# Minibinder edits against a Salimicrobium tail assembly chaperone

Target, the Salimicrobium tail assembly chaperone: MAIYLTIKDEEIEGKGSFKAVYHADEHYSIKDEKGNKQAEGIAVIYEGILRKDPVALVHLWDCLLAGKNKRPNKSTIEDALAEASNDGEDFEPLFQDGVQILEGSGFFKEKVTEMWNQMEQAKEFMKDEDKAMVDMQYKQLNEARKELNRQKK

Starting binder: MNLKKKSDEEIIELLKSLIKKAKDKGHDIVKIFNKFIDNKDDEDYEIDKEDFMELIKNLGLLGAIIFIIAIYHLSKKAPKKAKKILKKL

Modelled complex:
Amino acid sequence: MAIYLTIKDEEIEGKGSFKAVYHADEHYSIKDEKGNKQAEGIAVIYEGILRKDPVALVHLWDCLLAGKNKRPNKSTIEDALAEASNDGEDFEPLFQDGVQILEGSGFFKEKVTEMWNQMEQAKEFMKDEDKAMVDMQYKQLNEARKELNRQKK
Amino acid sequence: MNLKKKSDEEIIELLKSLIKKAKDKGHDIVKIFNKFIDNKDDEDYEIDKEDFMELIKNLGLLGAIIFIIAIYHLSKKAPKKAKKILKKL
């Protein structure tokens, strides 16, 4: 499974890989001072995609391209995403691609599923009002997930 | 995310890391930490909706959840150490 982005007039393939996961954990995970992960980098990126945050698209592609020999820098990825979105007018297809690769790749799908499970399990450590706020956020994220999957081409 | 196995010092360092990450992005979430510590003796205290949404905006939902659970744990187990973090922030 792969998604594509035009970078400097070339169509560049983005795929799941170990390097993508390692890069996500190095740069985009939630870690303590000793470097131990508290939240997976892929999970953090996936939440951002569901919130339709364009910065999450930059982070996703930064990870997908981690193993390339001529790896574009973040500034180049930002410019490519600006172009692909018609200067920010429409990010929707890019978010749809993001959900597709994150949910469909064997390198990412289990980490994505674990994110949903961890949100549900986190409520065991929370009080009633905090649980209700997590439930509301979970519902909003799940609605975004369904919308982005329903509109795929 | 198993905070029960972490020492008080490890939880403090996790909270410092999250606060620093938000501050590096220009967001100051220390006020939310202060409210929690000011109410440490109230076993029914919960973070209000406005502050929870501010944590989500600054840290994402996963970061906000980790922050809240760590504060609940620290405020019950090491409230004096928590106040020392405030003086350094």
């Amino acid at each position: 499974m792969a998604i594509y982005l035009t970078i400097k007039d070339e169509e560049i393939e983005g795929k799941g890989s170990f390097k993508a996961v390692y890069h996500a954990d190095e740069h985009y995970s939630i870690k303590d001072e000793k470097g131990n992960k508290q939240a997976e980098g892929i999970a953090v990126i996936y939440e951002g995609i569901l919130r339709k945050d364009p910065v999450a698209l930059v982070h996703l592609w930064d990870c997908l391209l981690a193993g390339k020999n001529k790896r574009p820098n973040k500034s180049t990825i930002e410019d490519a995403l600006a172009e692909a979105s018609n200067d920010g007018e429409d990010f929707e297809p890019l978010f749809q691609d993001g959900v597709q690769i994150l949910e469909g790749s064997g390198f990412f799908k289990e980490k994505v599923t674990e994110m949903w499970n961890q949100m549900e399990q986190a409520k065991e450590f929370m009080k009633d009002e905090d649980k209700a706020m997590v439930d509301m956020q979970y519902k909003q994220l799940n609605e975004a997930r369904k919308e982005l999957n329903r509109q795929k081409k | 995310m198993n905070l029960k196995k972490k020492s008080d010092e490890e939880i403090i360092e996790l909270l410092k890391s999250l606060i620093k990450k938000a501050k590096d992005k220009g967001h100051d979430i220390v006020k939310i930490f202060n409210k929690f510590i000011d109410n440490k003796d109230d076993e029914d205290y919960e973070i209000d909706k406005e502050d929870f949404m501010e944590l989500i905006k600054n840290l994402g939902l996963l970061g906000a959840i980790i922050f809240i659970i760590a504060i609940y744990h620290l405020s019950k187990k090491a409230p004096k150490k928590a106040k020392k973090i405030l003086k350094k922030l």

All structures and binding outcomes here were computed rather than measured.

## L61Q + Y72L

Binder L61 touched target M119 and Q137 and made a backbone hydrogen bond to target E47. Binder Y72 hydrogen-bonded to target D130. Predicted binding was diminished, and the starting design remained the running best. The variant could not be placed reliably. Losing either the nonpolar leucine or the tyrosine hydroxyl may have been responsible.

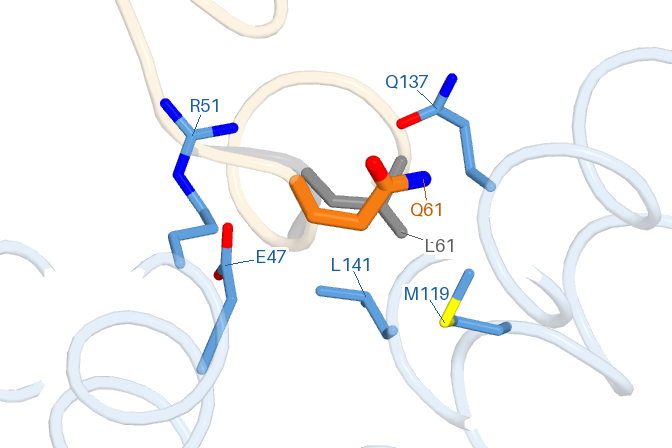
L61Q beside target E47, M119 and Q137, with the old side chain gray, the new one orange and target residues blue. Here and below, any dashes link polar atoms that lie close in one sampled model; a bond that most other predictions lack is treated as absent in the text.

## L62A

Binder L62 nestled among target A39, A43, V44, M115 and M119, its backbone bonded to target E47. The model said alanine greatly weakened the interface, so it was discarded. No dependable pose emerged. A methyl group was probably too small to fill this hydrophobic pocket.

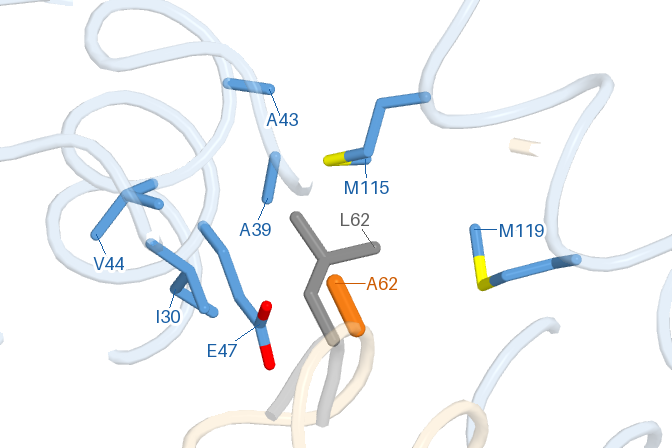
L62A among target A43, V44, M115 and M119.

## L61R

This trial returned to binder L61, which lay against target M119 and Q137. Predicted binding fell far below the running best, and leucine stayed. The binding pose was uncertain. Although target E47 offered an opposite charge, arginine likely fitted poorly in a partly buried site near target R51.

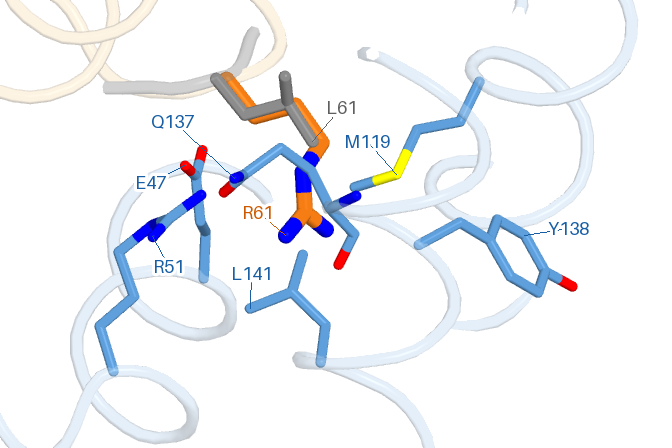
L61R, laid onto the earlier design's pose, near target E47, R51 and M119.

## D48Y

Binder D48, in a loop, only grazed target M133. The variant brought no real predicted gain or loss and was not kept. Tyrosine found no lasting partner, suggesting that this position lay outside the useful interface.

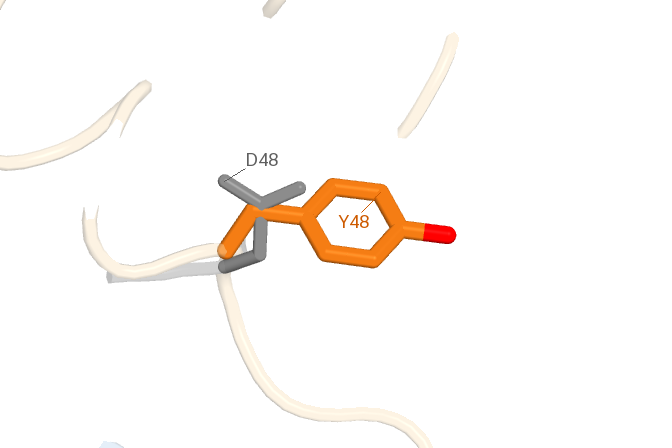
D48Y, with no target residue close enough to draw.

## K21Y + L62M

Binder K21 brushed target I30, while binder L62 filled the pocket around target V44 and M115. Modelled recognition was about the same, and neither edit was retained. Tyrosine settled against target I30. Methionine met target Q118 and M119, but lost leucine's other pocket contacts and the backbone bond to target E47. Gains and losses may have cancelled.

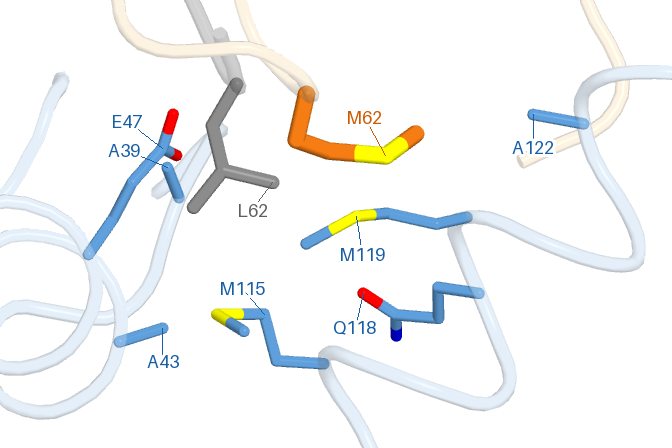
L62M near target M115, Q118 and M119.

## F52M

Binder F52 rested on target M133 and V134. Predicted binding was essentially unaffected, so phenylalanine stayed. Methionine still reached target M133 and traded target V134 for D130. Another sizeable nonpolar side chain apparently served this patch about as well.

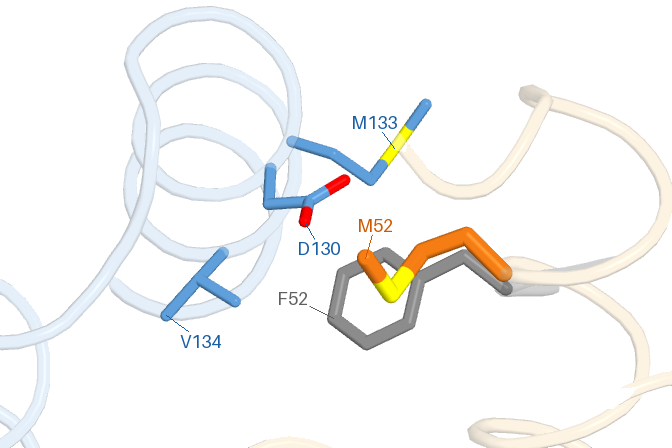
F52M beside target D130, M133 and V134.

## L14E + L18I

On the binder's first helix, L14 leaned on target D32 and Q38, and L18 lightly met target I30. The model said the pair weakened the interface, and both were dropped. It gave no trustworthy pose. Glutamate could have been repelled by target D32, though its effect was not separated from that of L18I.

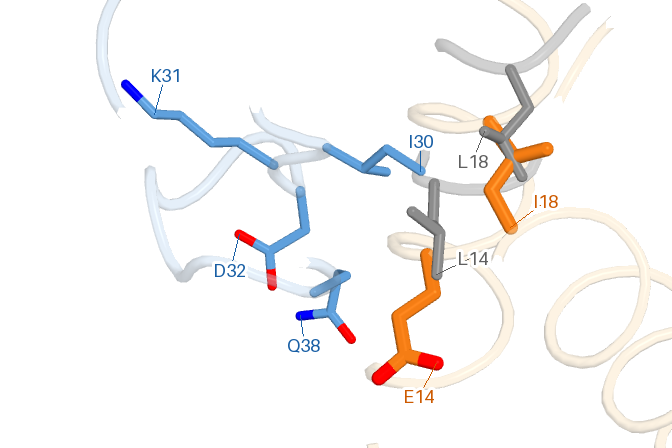
L14E + L18I near target I30, D32 and Q38.

## E46S

Binder E46 touched target K127 and E129 and hydrogen-bonded to the backbone of target E129 and D130, close to their negative charges. Predicted binding improved, making this the running best. Serine hydrogen-bonded to target E129, and binder L61 gained contact with target L141, although binder L62 lost part of its pocket. A neutral hydroxyl probably relieved repulsion while preserving a polar link.

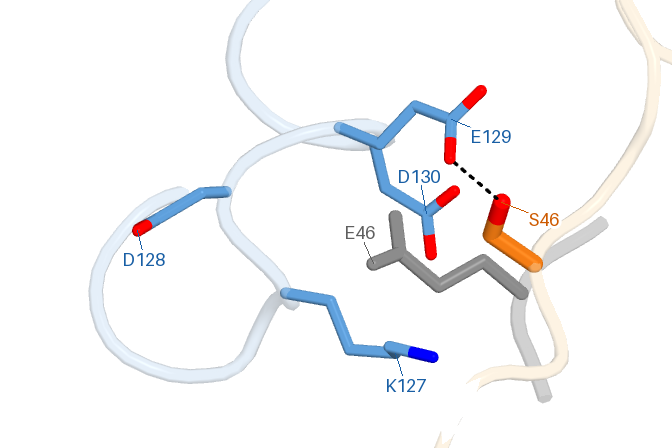
E46S beside target K127, E129 and D130.

## Y45F + L62Q + I65L

Binder Y45 made a backbone hydrogen bond to target K127. Binder L62 now touched target A39, Q118 and M119, and binder I65 touched target M119 and V134. The variant was predicted to bind worse and was dropped. Phenylalanine kept the backbone bond, glutamine added hydrogen bonds to target E47 and the A43 backbone, and L65 exchanged target V134 for A122. Burying a polar amide may have cost more than those bonds returned, but no edit was isolated.

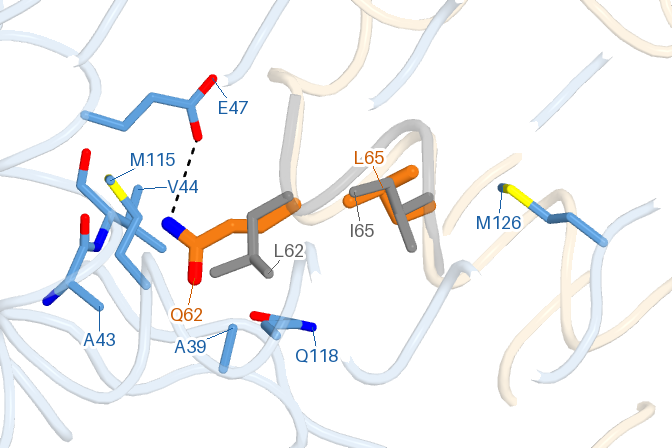
L62Q + I65L near target A43, V44, E47 and M126.

## E10L + K49P + I69P

Binder E10 skimmed target D32, K34 and N36, and binder K49 skimmed target M133. Binder I69 lay on target A122, F125 and M126. Modelled recognition was poorer, and the edits were set aside. Leucine stayed peripheral, P49 met target M133, and P69 lost target A122. Proline lacks the amide hydrogen that helical bonding needs, so either proline may have strained its helix.

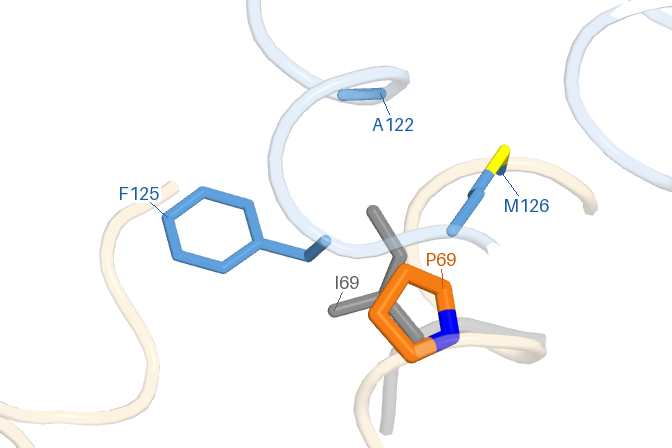
I69P beside target A122, F125 and M126.

## L14I + K16M + I56L

Binder L14 contacted target D32 and Q38, binder K16 had no stable partner, and binder I56 touched target Q137. Predicted binding was enhanced, and all three edits entered the running best. I14 kept the same partners, M16 had none, and L56 additionally reached target R51. Binder L62 regained target A43 and V44. The helices may have seated better, though no single edit could be credited.

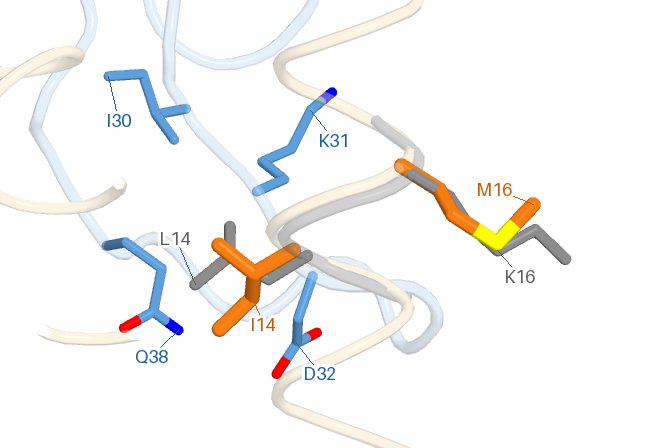
L14I + K16M near target I30, D32 and Q38.

## L62I

Binder L62 sat among target A43, V44, M115 and M119, with its backbone bond to target E47. The model said isoleucine strengthened the interface, and it was carried forward. It preserved those contacts and also pressed against target E47. Elsewhere, binder K20 gained a salt bridge to target E33, while binder E10 lost one to target K34. Branching nearer the backbone probably matched the pocket better at the same volume.

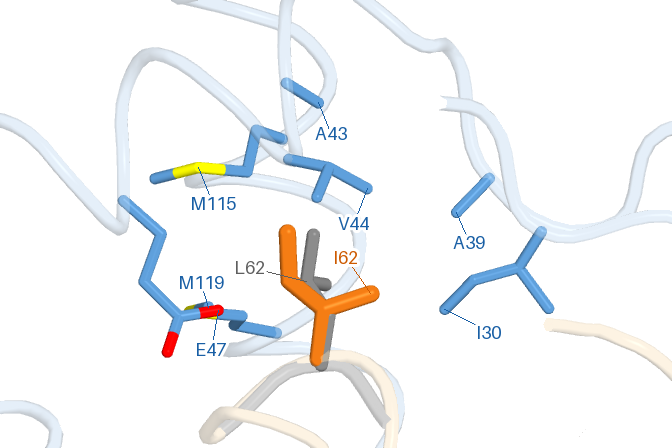
L62I among target A43, V44, E47, M115 and M119.

## I62F

Binder I62 occupied that same pocket, between target V44 and M119. With phenylalanine, predicted binding dropped far below the running best, so isoleucine stayed. The backbone bond survived, but the ring lay only against target M119, and binder I66 lost target I30 and Q38. The ring was likely too bulky to enter, displacing the helix.

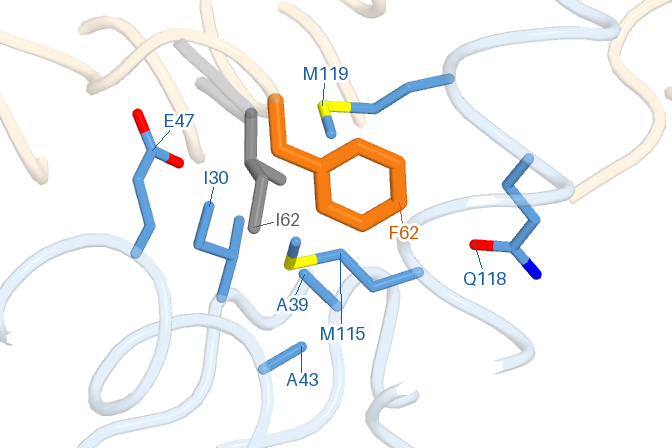
I62F near target A43, E47, M115 and M119.

## F52S + L61A + I62L

Binder F52 covered target M133, V134 and Q137, binder L61 touched target M119, Q137 and L141, and binder I62 filled its pocket. The variant was predicted to bind far worse and was dropped. Serine made no lasting contact, alanine kept only target Q137 and the backbone bond to E47, and L62 lost target M119. Since leucine had served at 62 earlier, shrinking the other two side chains probably did much of the damage.

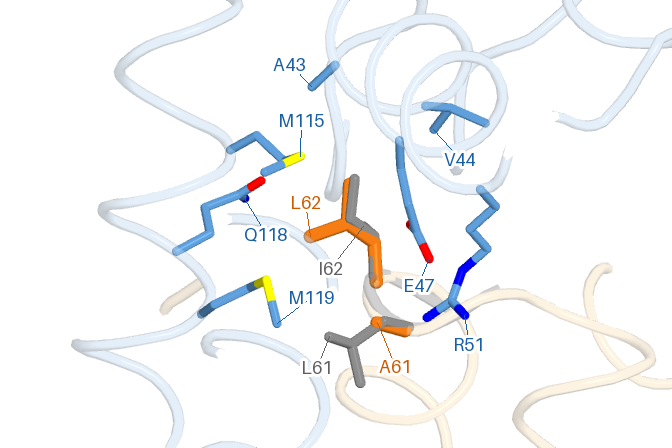
I62L + L61A near target V44, E47, R51 and M119.

## L61Y

Binder L61 was again the site, lodged against target M119, Q137 and L141. With tyrosine, modelled recognition was much poorer, and the edit was rejected. The complex had no well-defined arrangement. Together with the earlier substitutions here, this suggested a site needing both leucine's size and its nonpolar character.

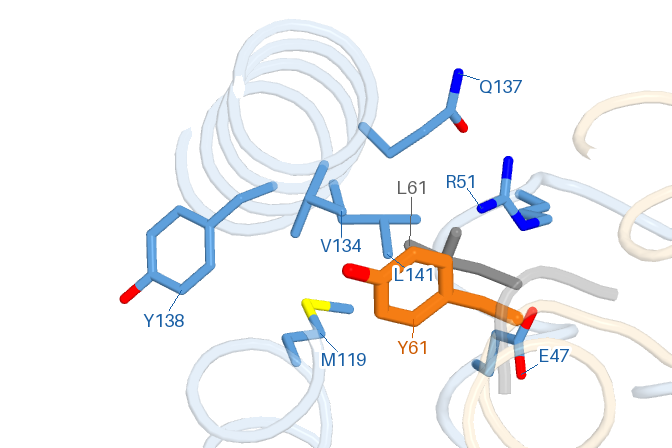
L61Y among target M119, Q137, Y138 and L141.

## L3K + F36L + K57R

Binder L3, F36 and K57 made only glancing contact with target Q38, K127 and R51, respectively. Predicted binding was diminished, and none was kept. No replacement held a target contact, while binder K4 lost target F125 and binder Y72 lost target M126. These peripheral changes did not clearly explain the decline.

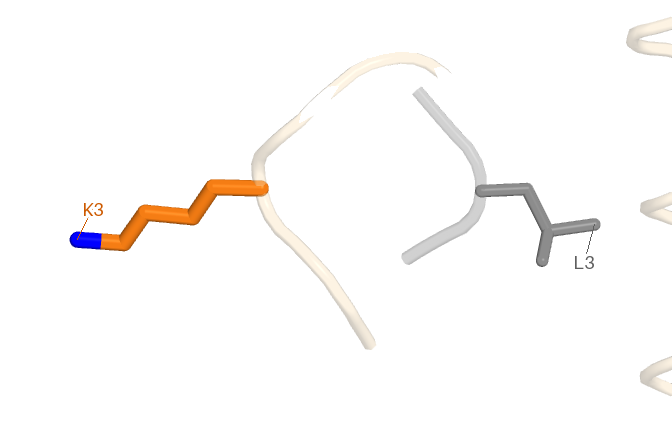
L3K, with the old binder laid onto the new pose and no target residue close enough to draw.

## Y72R

Binder Y72 lay on target M126 and K127 and hydrogen-bonded to target D130 and the K127 backbone. The model said arginine weakened the interface, so tyrosine stayed. Arginine formed a salt bridge with target D130, but lost target M126 and brought positive charge near target K127. Tyrosine's neutral ring and hydroxyl seemed better suited to this mixed surface.

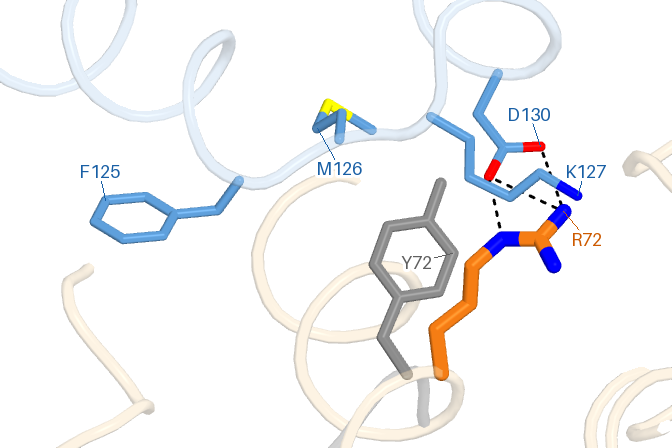
Y72R beside target M126, K127 and D130.

## E13S + I69L

Binder E13 sat near the like charge of target D32, and binder I69 touched target A122 and F125. Predicted binding improved, and both edits joined the running best. Serine hydrogen-bonded to the backbone of target E33, leucine shifted to target M126, and binder M16 now met target E33. Relief of repulsion may have helped, as at position 46, but the leucine's share was unknown.

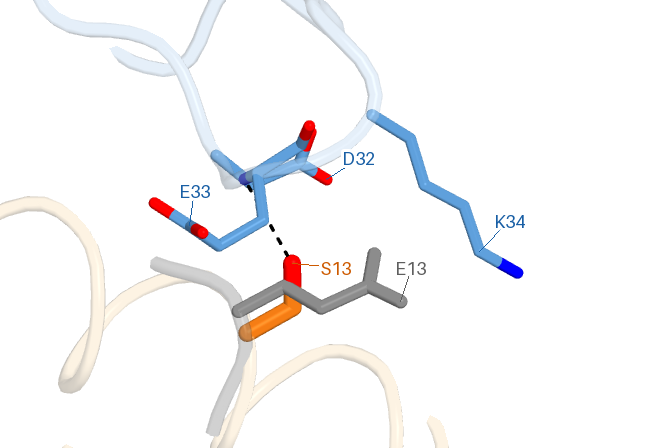
E13S beside target D32, E33 and K34.

## The resulting design

The best design overall carried E13S, L14I, K16M, E46S, I56L, L62I and I69L. It was predicted to bind far better than the start, with a confidently modelled interface.

Final binder: MNLKKKSDEEIISILMSLIKKAKDKGHDIVKIFNKFIDNKDDEDYSIDKEDFMELLKNLGLIGAIIFILAIYHLSKKAPKKAKKILKKL

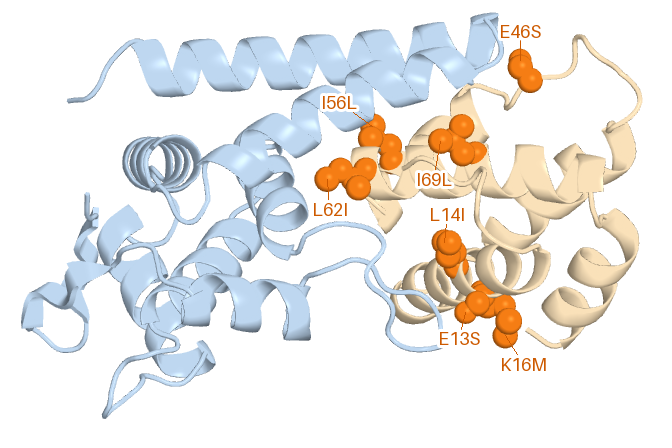
The final complex, with the target pale blue, the binder pale orange and side chains that differ from the start as orange spheres.

## What this target wants

The predictions favored medium-sized aliphatic side chains at binder positions 61 and 62, whose backbones bonded to target E47. Leucine suited 61, against target M119 and Q137, and isoleucine best suited the pocket of target A43, V44, M115 and M119. Binder I65, I66, I68 and L69 extended this nonpolar face across target I30, M126 and V134.

Around that core, they favored phenylalanine or methionine at binder 52 over target M133, and tyrosine at binder 72 bridging target M126 and D130. Small, neutral hydrogen-bonding residues suited the acidic loops: serine at binder 46 beside target E129 and, less certainly, at binder 13 beside target D32 and E33.

They argued against small, aromatic or polar replacements at binder 61 and 62, and against arginine at 72. Acidic side chains facing the target's acidic loops and prolines in the binder's interface helices also looked best avoided, though some of that evidence came from combined edits.